Mutational analysis of an antibody Fv against a Streptomyces peptidase inhibitor

The target was a peptidase inhibitor family I36 protein from Streptomyces.

Target sequence: MHDVKRRVPLLVGAALLVGGASIPAQAVDTAPHTVRVAKGQGKEACSWGVVCLYENADRNNGANAPMLLTNQNIPRLGKYAFDNKAGSVCNHTTRPVRVYERAGYKGPSETVKPAGCKNVRASFDDKASSLRFTS

Starting Fv, with the heavy and light chains each numbered sequentially: VH: QVQLVESGGGVVQPGGSLRLSCAASGFTFSKYNMHWVRQVPGKGLEWVAIISDDGDNKYYADSVQGRFTISRDNSKKTLFLRMNSLRAEDTAVYYCAKADEEGSYIDYWGQGTLVTVSS VL: DIQMTQSPSTLSASVGDRVTITCRASQGIGSYLAWYQQKPGKAPKLLIYKASSLQSGVPSRFSGSGSGTEFTLTITSLQPEDFATYYCQQYYNRYTFGQGTKVEIK

Modelled complex:
């Protein structure tokens, strides 16, 4: 979905089903399935309990930019208009997370440790298409 | 041959402060997330805090958030816990603990240092 | 937080006995569970990670099983050095420990 920042952006289309409009923050934060797309920067925008994919390196430092927050496995990042977009990742959970180049948890991957934040490696930049928590 | 040696425990009055240290050896300290875990004498274990391998990310149990600060010095292979505004319920043995390589679970513990908060 | 409930709280056993300790999670935690042994005056020691994987150096008489909400630690032939307190810990969401199970000499 196309998204011009100049207006109050609609997180558009039927694709934004999780966390829909008007869900109270506590209800969303306590739900077993939480996936959100937002704009933000820095580790403060990535609350404890989720993994955050940032569009830009260094957690979008410098300016608010798109980011995806999840406590769920995501077999297709394209469902949230975030396919091939991640430049950096923070894992603010207690489980390792693996980010994959292809949908369905396939292809080359990169693991982010709990409490860890990193820029994706250059060969992986803007190629992430799925993620899941591993052990 | 992983070794974790805590120090800095002692007796302190409510509202006081302490700084715990943990000297690490036998592994590449800078590659591993580190934890503090505490145990009230004769009671169970409670997780306190985690710090990322590079020291940039820190998370706390709700019971200590805003009062405790975890930190590390990778060049000196040392983990720290600064405890402020101490309360009676903070009385415990405090363990330094090392995460596994992927940062999932704790695989090694120090012997602990006792902190007693009493009037 | 995810609550971890161990049973029994205390268990009396003899050398050679088979001992089973259970741990229940208040919600599903997959296999993100560890078991620790702690002897009096000593640090906890990792026995089992990922619910059923035996840590290096831990005797094979220890085993773990379960997933989701129900987990067990089994000692198939209790030895004198196994009298200790055992803790389960989930690492699915934050970190929480069971209250412990003390295994005592009968």
């Amino acid at each position: 979905m196309h998204d011009v920042k100049r207006r109050v952006p609609l997180l558009v289309g039927a694709a934004l089903l999780v966390g829909g409009a008007s869900i109270p923050a506590q209800a969303v934060d306590t739900a077993p399935h939480t996936v959100r797309v937002a704009k933000g920067q820095g580790k403060e925008a990535c609350s404890w309990g989720v993994v955050c994919l940032y569009e830009n390196a260094d957690r979008n430092n410098g300016a608010n930019a798109p980011m995806l927050l999840t406590n769920q496995n995501i077999p297709r990042l394209g469902k949230y208009a975030f396919d091939n977009k991640a430049g950096s990742v923070c894992n603010h959970t207690t489980r390792p997370v693996r980010v994959y180049e292809r949908a369905g948890y396939k292809g080359p991957s990169e693991t982010v440790k709990p409490a860890g934040c990193k820029n994706v490696r250059a060969s992986f930049d803007d190629k992430a298409s799925s993620l899941r928590f591993t052990s | 041959q992983v070794q974790l040696v805590e120090s800095g425990g002692g007796v302190v009055q409510p509202g006081g402060s302490l700084r715990l240290s943990c000297a690490a050896s036998g592994f590449t300290f800078s590659k591993y997330n580190m934890h503090w875990v505490r145990q009230v004498p004769g009671k169970g274990l409670e997780w306190v805090a985690i710090i990322s391998d590079d020291g940039d990310n820190k998370y706390y149990a709700d019971s200590v958030q805003g009062r405790f600060t975890i930190s590390r010095d990778n060049s000196k292979k040392t983990l720290f816990l600064r405890m402020n505004s101490l309360r009676a319920e903070d009385t415990a043995v405090y363990y330094c603990a090392k995460a596994d390589e992927e940062g999932s679970y704790i695989d090694y513990w120090g012997q602990g240092t006792l902190v007693t908060v009493s009037s | 937080d995810i609550q971890m409930t161990q049973s029994p709280s205390t268990l009396s056993a003899s050398v050679g006995d088979r001992v089973t300790i259970t741990c229940r999670a208040s919600q599903g935690i997959g296999s993100y569970l560890a078991w620790y042994q702690q002897k009096p005056g000593k640090a906890p020691k990792l026995l089992i990670y990922k619910a059923s994987s035996l840590q290096s150096g831990v005797p094979s008489r220890f085993s773990g099983s379960g997933s989701g909400t129900e987990f067990t630690l089994t000692i198939t032939s209790l030895q004198p050095e196994d009298f200790a307190t055992y803790y389960c810990q989930q690492y699915y969401n934050r970190y929480t420990f069971g209250q412990g199970t003390k295994v005592e000499i009968k």

All structures and outcomes reported here were computed rather than measured, and real binding may differ.

1. The heavy Asn33→Tyr + heavy Asp56→Arg candidate looked, in the prediction, like a far worse binder than the starting design, which remained the running best. Heavy Asn33, in CDR-H1, had formed a hydrogen bond to the backbone of target Pro114, and the backbone of heavy Asp56, in CDR-H2, had formed one to target Lys43. The candidate could not be placed reliably on the target, so its new contacts were unknown. Tyrosine may have been too bulky to replace the short amide, or arginine may have been repelled by the nearby lysine, but the two effects were not separated.

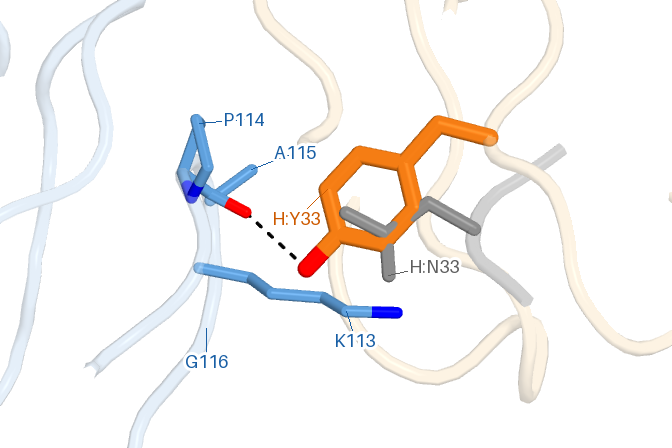
Heavy Asn33→Tyr beside target Lys113, Pro114, Ala115 and Gly116, with the old side chain in gray, the new one in orange and target residues in blue. Here and below, any dashes link polar atoms that lie close in one sampled model; the discussion ignores those that don't recur across predictions.

2. Light Tyr32→Leu was a large regression from the running best in modelled binding and was discarded. This CDR-L1 tyrosine had rested against target Arg95, Thr134 and Ser135 and hydrogen-bonded to the backbone of Thr134. No dependable complex emerged with leucine. It lacks both the flat ring and the hydroxyl, and probably could not cover the same surface at the target's C-terminal end.

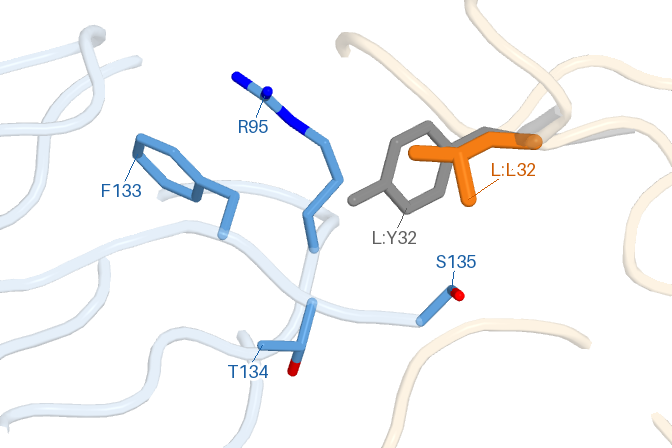
Light Tyr32→Leu laid onto the earlier design's pose, with target Arg95, Phe133, Thr134 and Ser135.

3. Heavy Gly103→Leu underperformed the running best in the prediction and was not kept. The glycine, in CDR-H3, had only grazed target Thr94, Lys113 and Pro114, whereas leucine packed against target Pro96. Neighbouring heavy Ser104 gave up its own contact with that proline and hydrogen-bonded to the backbone of target Thr94. Heavy Asp53 gained packing against target Lys113, while light Tyr32 lost it against target Thr134. The leucine thus seemed to take over an existing contact, possibly at the cost of a loop shape that glycine allowed.

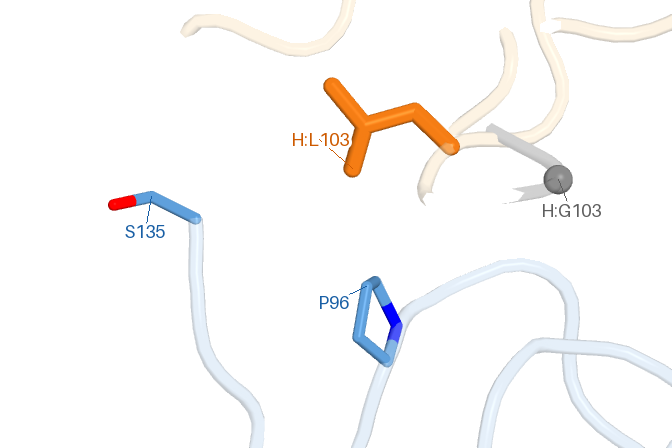
Heavy Gly103→Leu near target Pro96 and Ser135, with the old binder laid onto the new pose.

4. The light Asn93→Tyr candidate was predicted to bind the target better, and it became the running best. The asparagine, in CDR-L3, had contributed a hydrogen bond from its backbone to target Thr94. Tyrosine instead lay against target Asp29, Thr30 and Gly49 and hydrogen-bonded to Asp29. The gain plausibly came from a longer, aromatic side chain reaching a target loop that the asparagine had left unused.

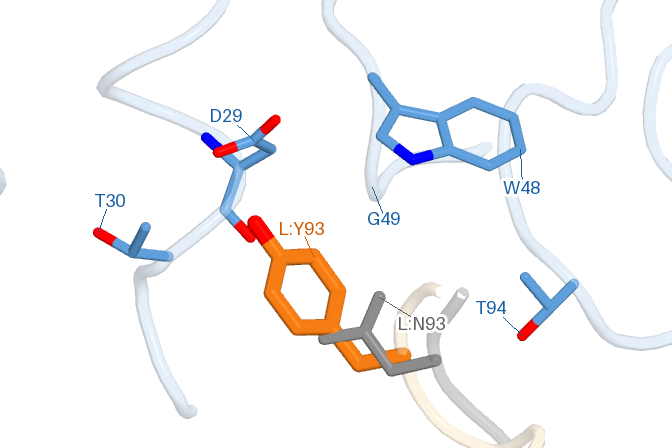
Light Asn93→Tyr with target Asp29, Thr30, Trp48, Gly49 and Thr94.

5. The light Arg94→Lys candidate probably bound about as well as the running best, according to the model, and arginine was retained. In the running best, this CDR-L3 arginine formed a salt bridge with target Asp29 and leaned on target Trp48. Lysine kept only the tryptophan contact, and light Tyr93 exchanged packing against target Asp29 for target Ala31. The salt bridge therefore appeared to add little, as is common for charge pairs that compete with water.

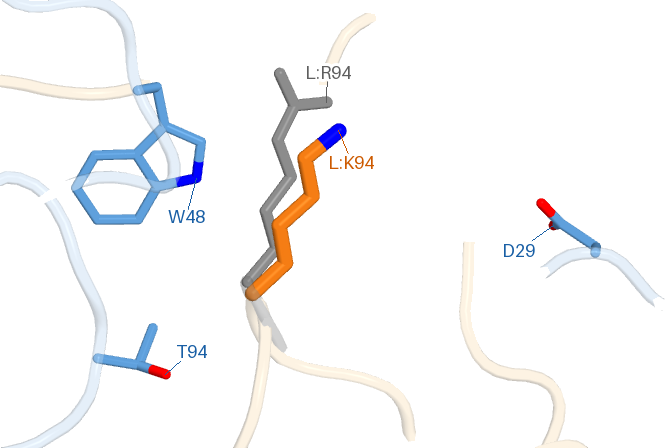
Light Arg94→Lys with target Asp29, Trp48 and Thr94.

6. Heavy Ser104→Tyr + light Tyr93→Phe was expected to weaken binding greatly, and neither mutation was carried forward. Heavy Tyr104 kept the serine's contact with target Pro96 and added hydrogen bonds to target Thr134 and the backbone of target Ser135. Light Phe93, lacking the hydroxyl, lost the hydrogen bond to target Asp29 and touched target Ala31 in place of Asp29, Thr30 and Gly49. Elsewhere, heavy Asn57, heavy Glu102 and light Lys50 lost their packing against target Ala115, Pro96 and Ser135, respectively. Either the missing hydroxyl or the extra bulk in CDR-H3 could have been responsible, and the new hydrogen bonds evidently did not compensate.

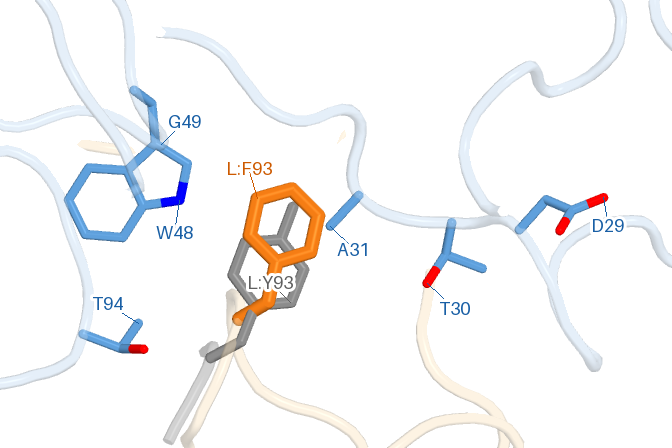
Light Tyr93→Phe with target Asp29, Thr30, Ala31, Trp48, Gly49 and Thr94.

7. The light Tyr32→Arg + light Tyr92→Trp candidate looked like a far worse binder than the running best in the model and was dropped. Light Tyr32 had packed against target Arg95 and Ser135. Light Tyr92, in CDR-L3, had also lain against Arg95, while its backbone hydrogen-bonded to target Thr94 and Arg95. The candidate yielded no trustworthy arrangement on the target. A positive charge beside target Arg95, or crowding by the larger tryptophan, may have disrupted this patch.

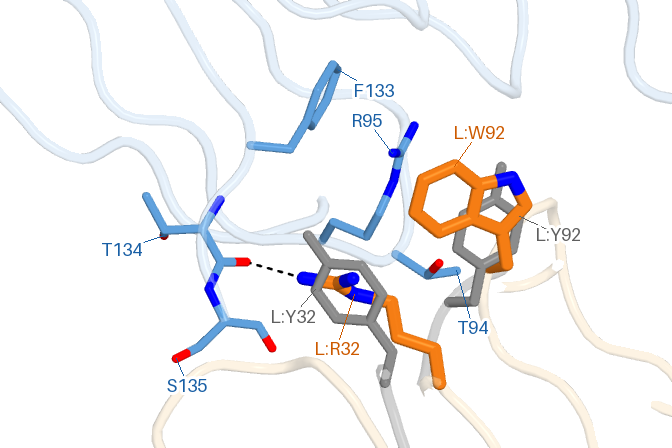
Light Tyr32→Arg + light Tyr92→Trp with target Thr94, Arg95, Phe133, Thr134 and Ser135.

8. Heavy Glu101→Lys brought essentially no change from the running best in computed binding and was not adopted. Both side chains at this CDR-H3 position made only marginal contact with target Lys113. Heavy Glu102 lost its contact with target Pro96, and the packing of light Tyr93 moved from target Asp29 to Ala31. Tolerance of a full charge reversal suggested that heavy position 101 contributed little to the interface.

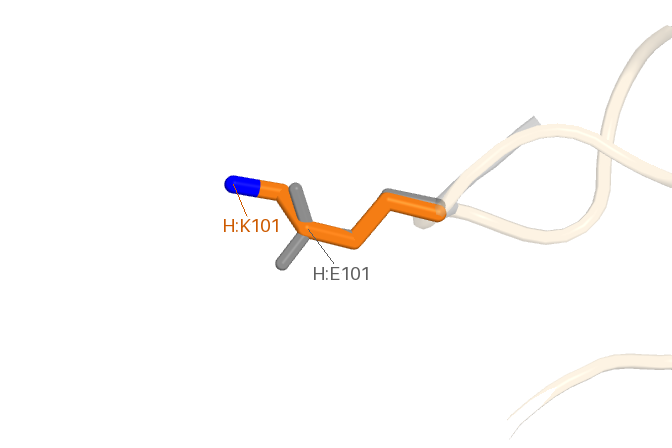
Heavy Glu101→Lys, with no target residue near enough to be drawn.

9. Light Tyr32→Arg on its own fell far short of the running best in the prediction and was rejected. The tyrosine had covered target Arg95 and Ser135, and with arginine the model again failed to settle on a binding mode. This mutation was therefore sufficient for a loss like that of candidate 7, although the effect of light Tyr92→Trp alone remained unknown. Repulsion from target Arg95, together with loss of the ring, was a likely cause.

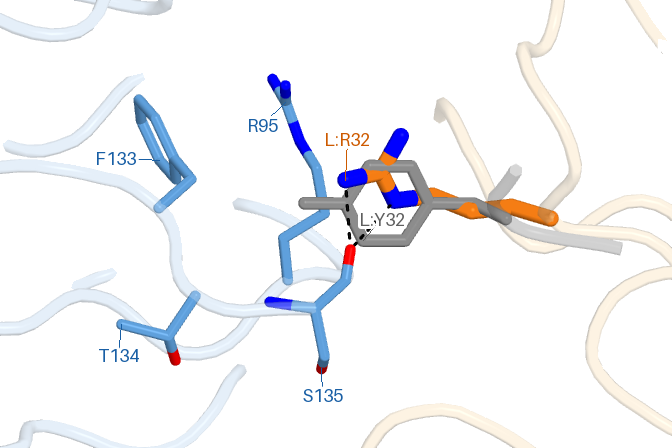
Light Tyr32→Arg with target Arg95, Phe133, Thr134 and Ser135.

10. The light Tyr32→Trp candidate was predicted to bind about the same as the running best, so tyrosine stayed. Tryptophan preserved the contact with target Arg95 and met target Pro96 and Thr134 in place of Ser135. Light Tyr93 additionally touched target Ala31. Taken with the leucine and arginine results, this suggested that light position 32 needed an aromatic face, which can pair favorably with an arginine, more than it needed the tyrosine hydroxyl.

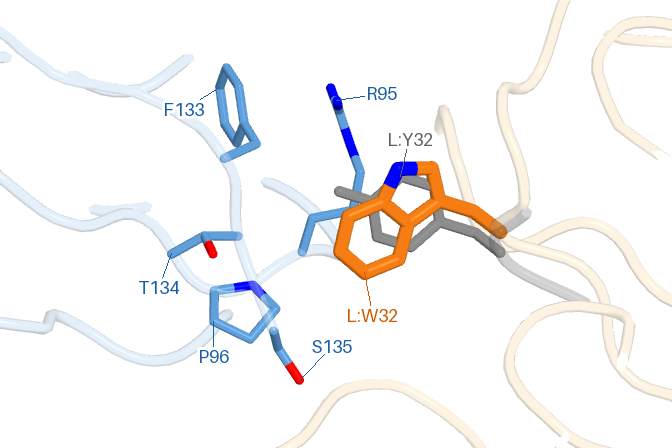
Light Tyr32→Trp with target Arg95, Pro96, Phe133, Thr134 and Ser135.

11. The light Tyr32→Leu candidate, now made with light Tyr93 present, probably bound worse than the running best, according to the model, and was set aside. This time a complex was obtained, in which leucine touched target Arg95 and Ser135 as tyrosine had. However, the backbone of light Tyr92 lost its hydrogen bond to target Arg95, and packing was lost between light Tyr93 and target Asp29 and between heavy Asn57 and target Ala115. An aliphatic side chain could apparently occupy the site but supported the surrounding interface less well than a ring.

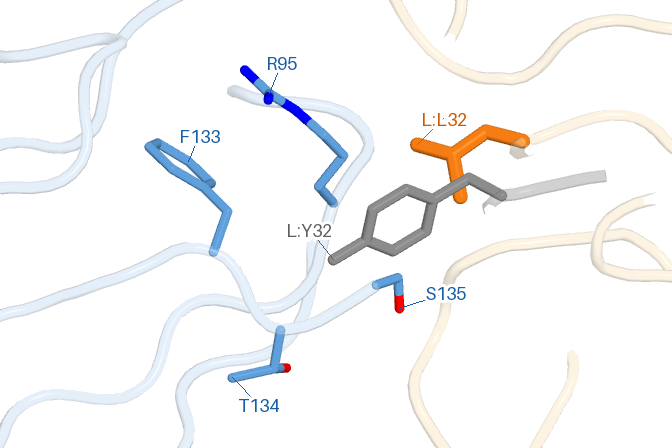
Light Tyr32→Leu with target Arg95, Phe133, Thr134 and Ser135.

12. Light Tyr91→Asn + light Arg94→His was expected to improve binding, and both mutations joined light Tyr93 in the running best. Light Asn91, in CDR-L3, kept the backbone hydrogen bond that tyrosine had made to target Thr94. Light His94 only brushed target Thr94, giving up the arginine's salt bridge with target Asp29 and its packing against target Trp48. Heavy Glu102 also lost contact with target Pro96. These contacts did not explain the improvement, and neither mutation could be credited individually.

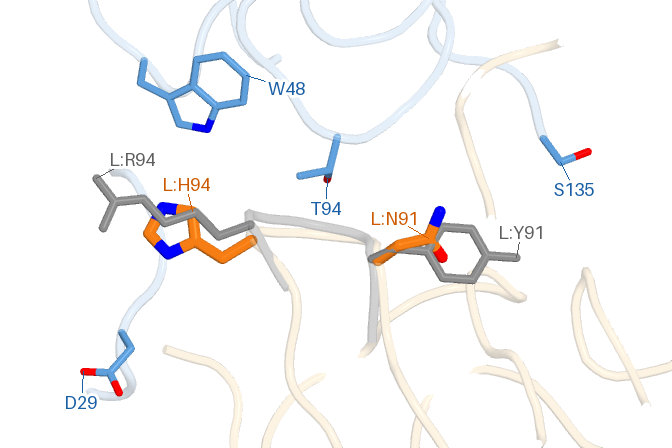
Light Tyr91→Asn + light Arg94→His with target Asp29, Trp48, Thr94 and Ser135.

13. The heavy Tyr59→Leu candidate looked like a better binder than the running best in the prediction and replaced it. In the preceding design this CDR-H2 tyrosine had packed against target Trp48, whereas leucine engaged both Trp48 and target His92. The Fv shifted on the target, bringing heavy framework Trp47 against target Trp48, heavy Ile50 against target Ala115 and heavy Asn57 against target Lys43. Light Tyr93 lost contact with target Thr30. The smaller hydrophobic side chain may have let the heavy chain settle more closely around the target tryptophan.

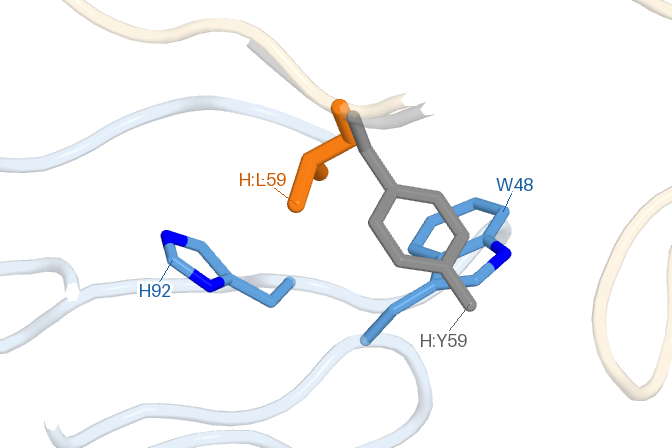
Heavy Tyr59→Leu near target Trp48 and His92, with the old binder laid onto the new pose.

14. Light His94→Lys amounted to no appreciable change from the running best in modelled binding, and histidine was retained. In the shifted complex, light His94 packed against target Trp48 and hydrogen-bonded to both its side chain and its backbone. Lysine kept the packing and instead made a backbone hydrogen bond to target Thr94, while light Tyr92 lost its own to that residue. Light Asp1 gained a backbone-to-backbone hydrogen bond with target Thr30, heavy Asp56 lost a salt bridge with target Arg59, and heavy Asn57 lost contact with target Cys117. The gains and losses appeared to balance, suggesting that the histidine's hydrogen bonds were replaceable.

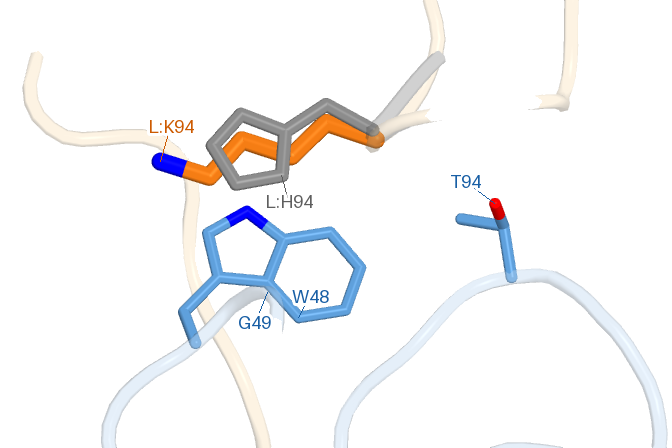
Light His94→Lys with target Trp48, Gly49 and Thr94.

The best design overall was candidate 13, which carried heavy Tyr59→Leu + light Tyr91→Asn + light Asn93→Tyr + light Arg94→His. It was predicted to bind far better than the starting Fv, and its interface was modelled with confidence.

Final sequence: VH: QVQLVESGGGVVQPGGSLRLSCAASGFTFSKYNMHWVRQVPGKGLEWVAIISDDGDNKLYADSVQGRFTISRDNSKKTLFLRMNSLRAEDTAVYYCAKADEEGSYIDYWGQGTLVTVSS VL: DIQMTQSPSTLSASVGDRVTITCRASQGIGSYLAWYQQKPGKAPKLLIYKASSLQSGVPSRFSGSGSGTEFTLTITSLQPEDFATYYCQQNYYHYTFGQGTKVEIK

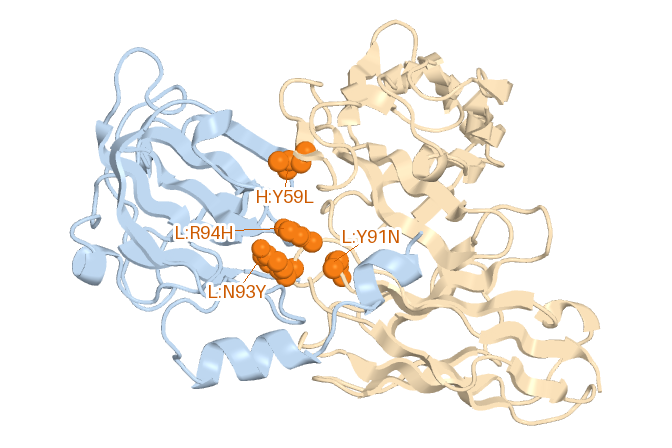
The whole final complex, with the target in pale blue, the binder in pale orange and side chains that differ from the start as orange spheres.

The predictions favored a binder that held target Thr94 and Arg95 through the backbone of light residues 91 and 92, with an aromatic side chain at light position 32 against Arg95. Tyrosine and tryptophan both served there. They also favored tyrosine at light position 93, which finally lay against target Ala31, Pro32 and Gly49, and leucine over tyrosine at heavy position 59, where it joined heavy Trp47, light His94 and light Tyr95 around target Trp48. Light Asn91 and His94 were favored as a pair, although lysine did about as well at position 94. The final model also placed heavy Asn33 at the backbone of target Pro114, heavy Asp53 against target Lys113 and heavy Asp56 against target Lys43 and Arg59, suggesting that short polar and acidic side chains suited this basic region.

The predictions disfavored arginine or leucine at light position 32 and leucine at heavy position 103. They also disfavored heavy Asn33→Tyr + heavy Asp56→Arg and heavy Ser104→Tyr + light Tyr93→Phe, each of which was assessed only as a pair.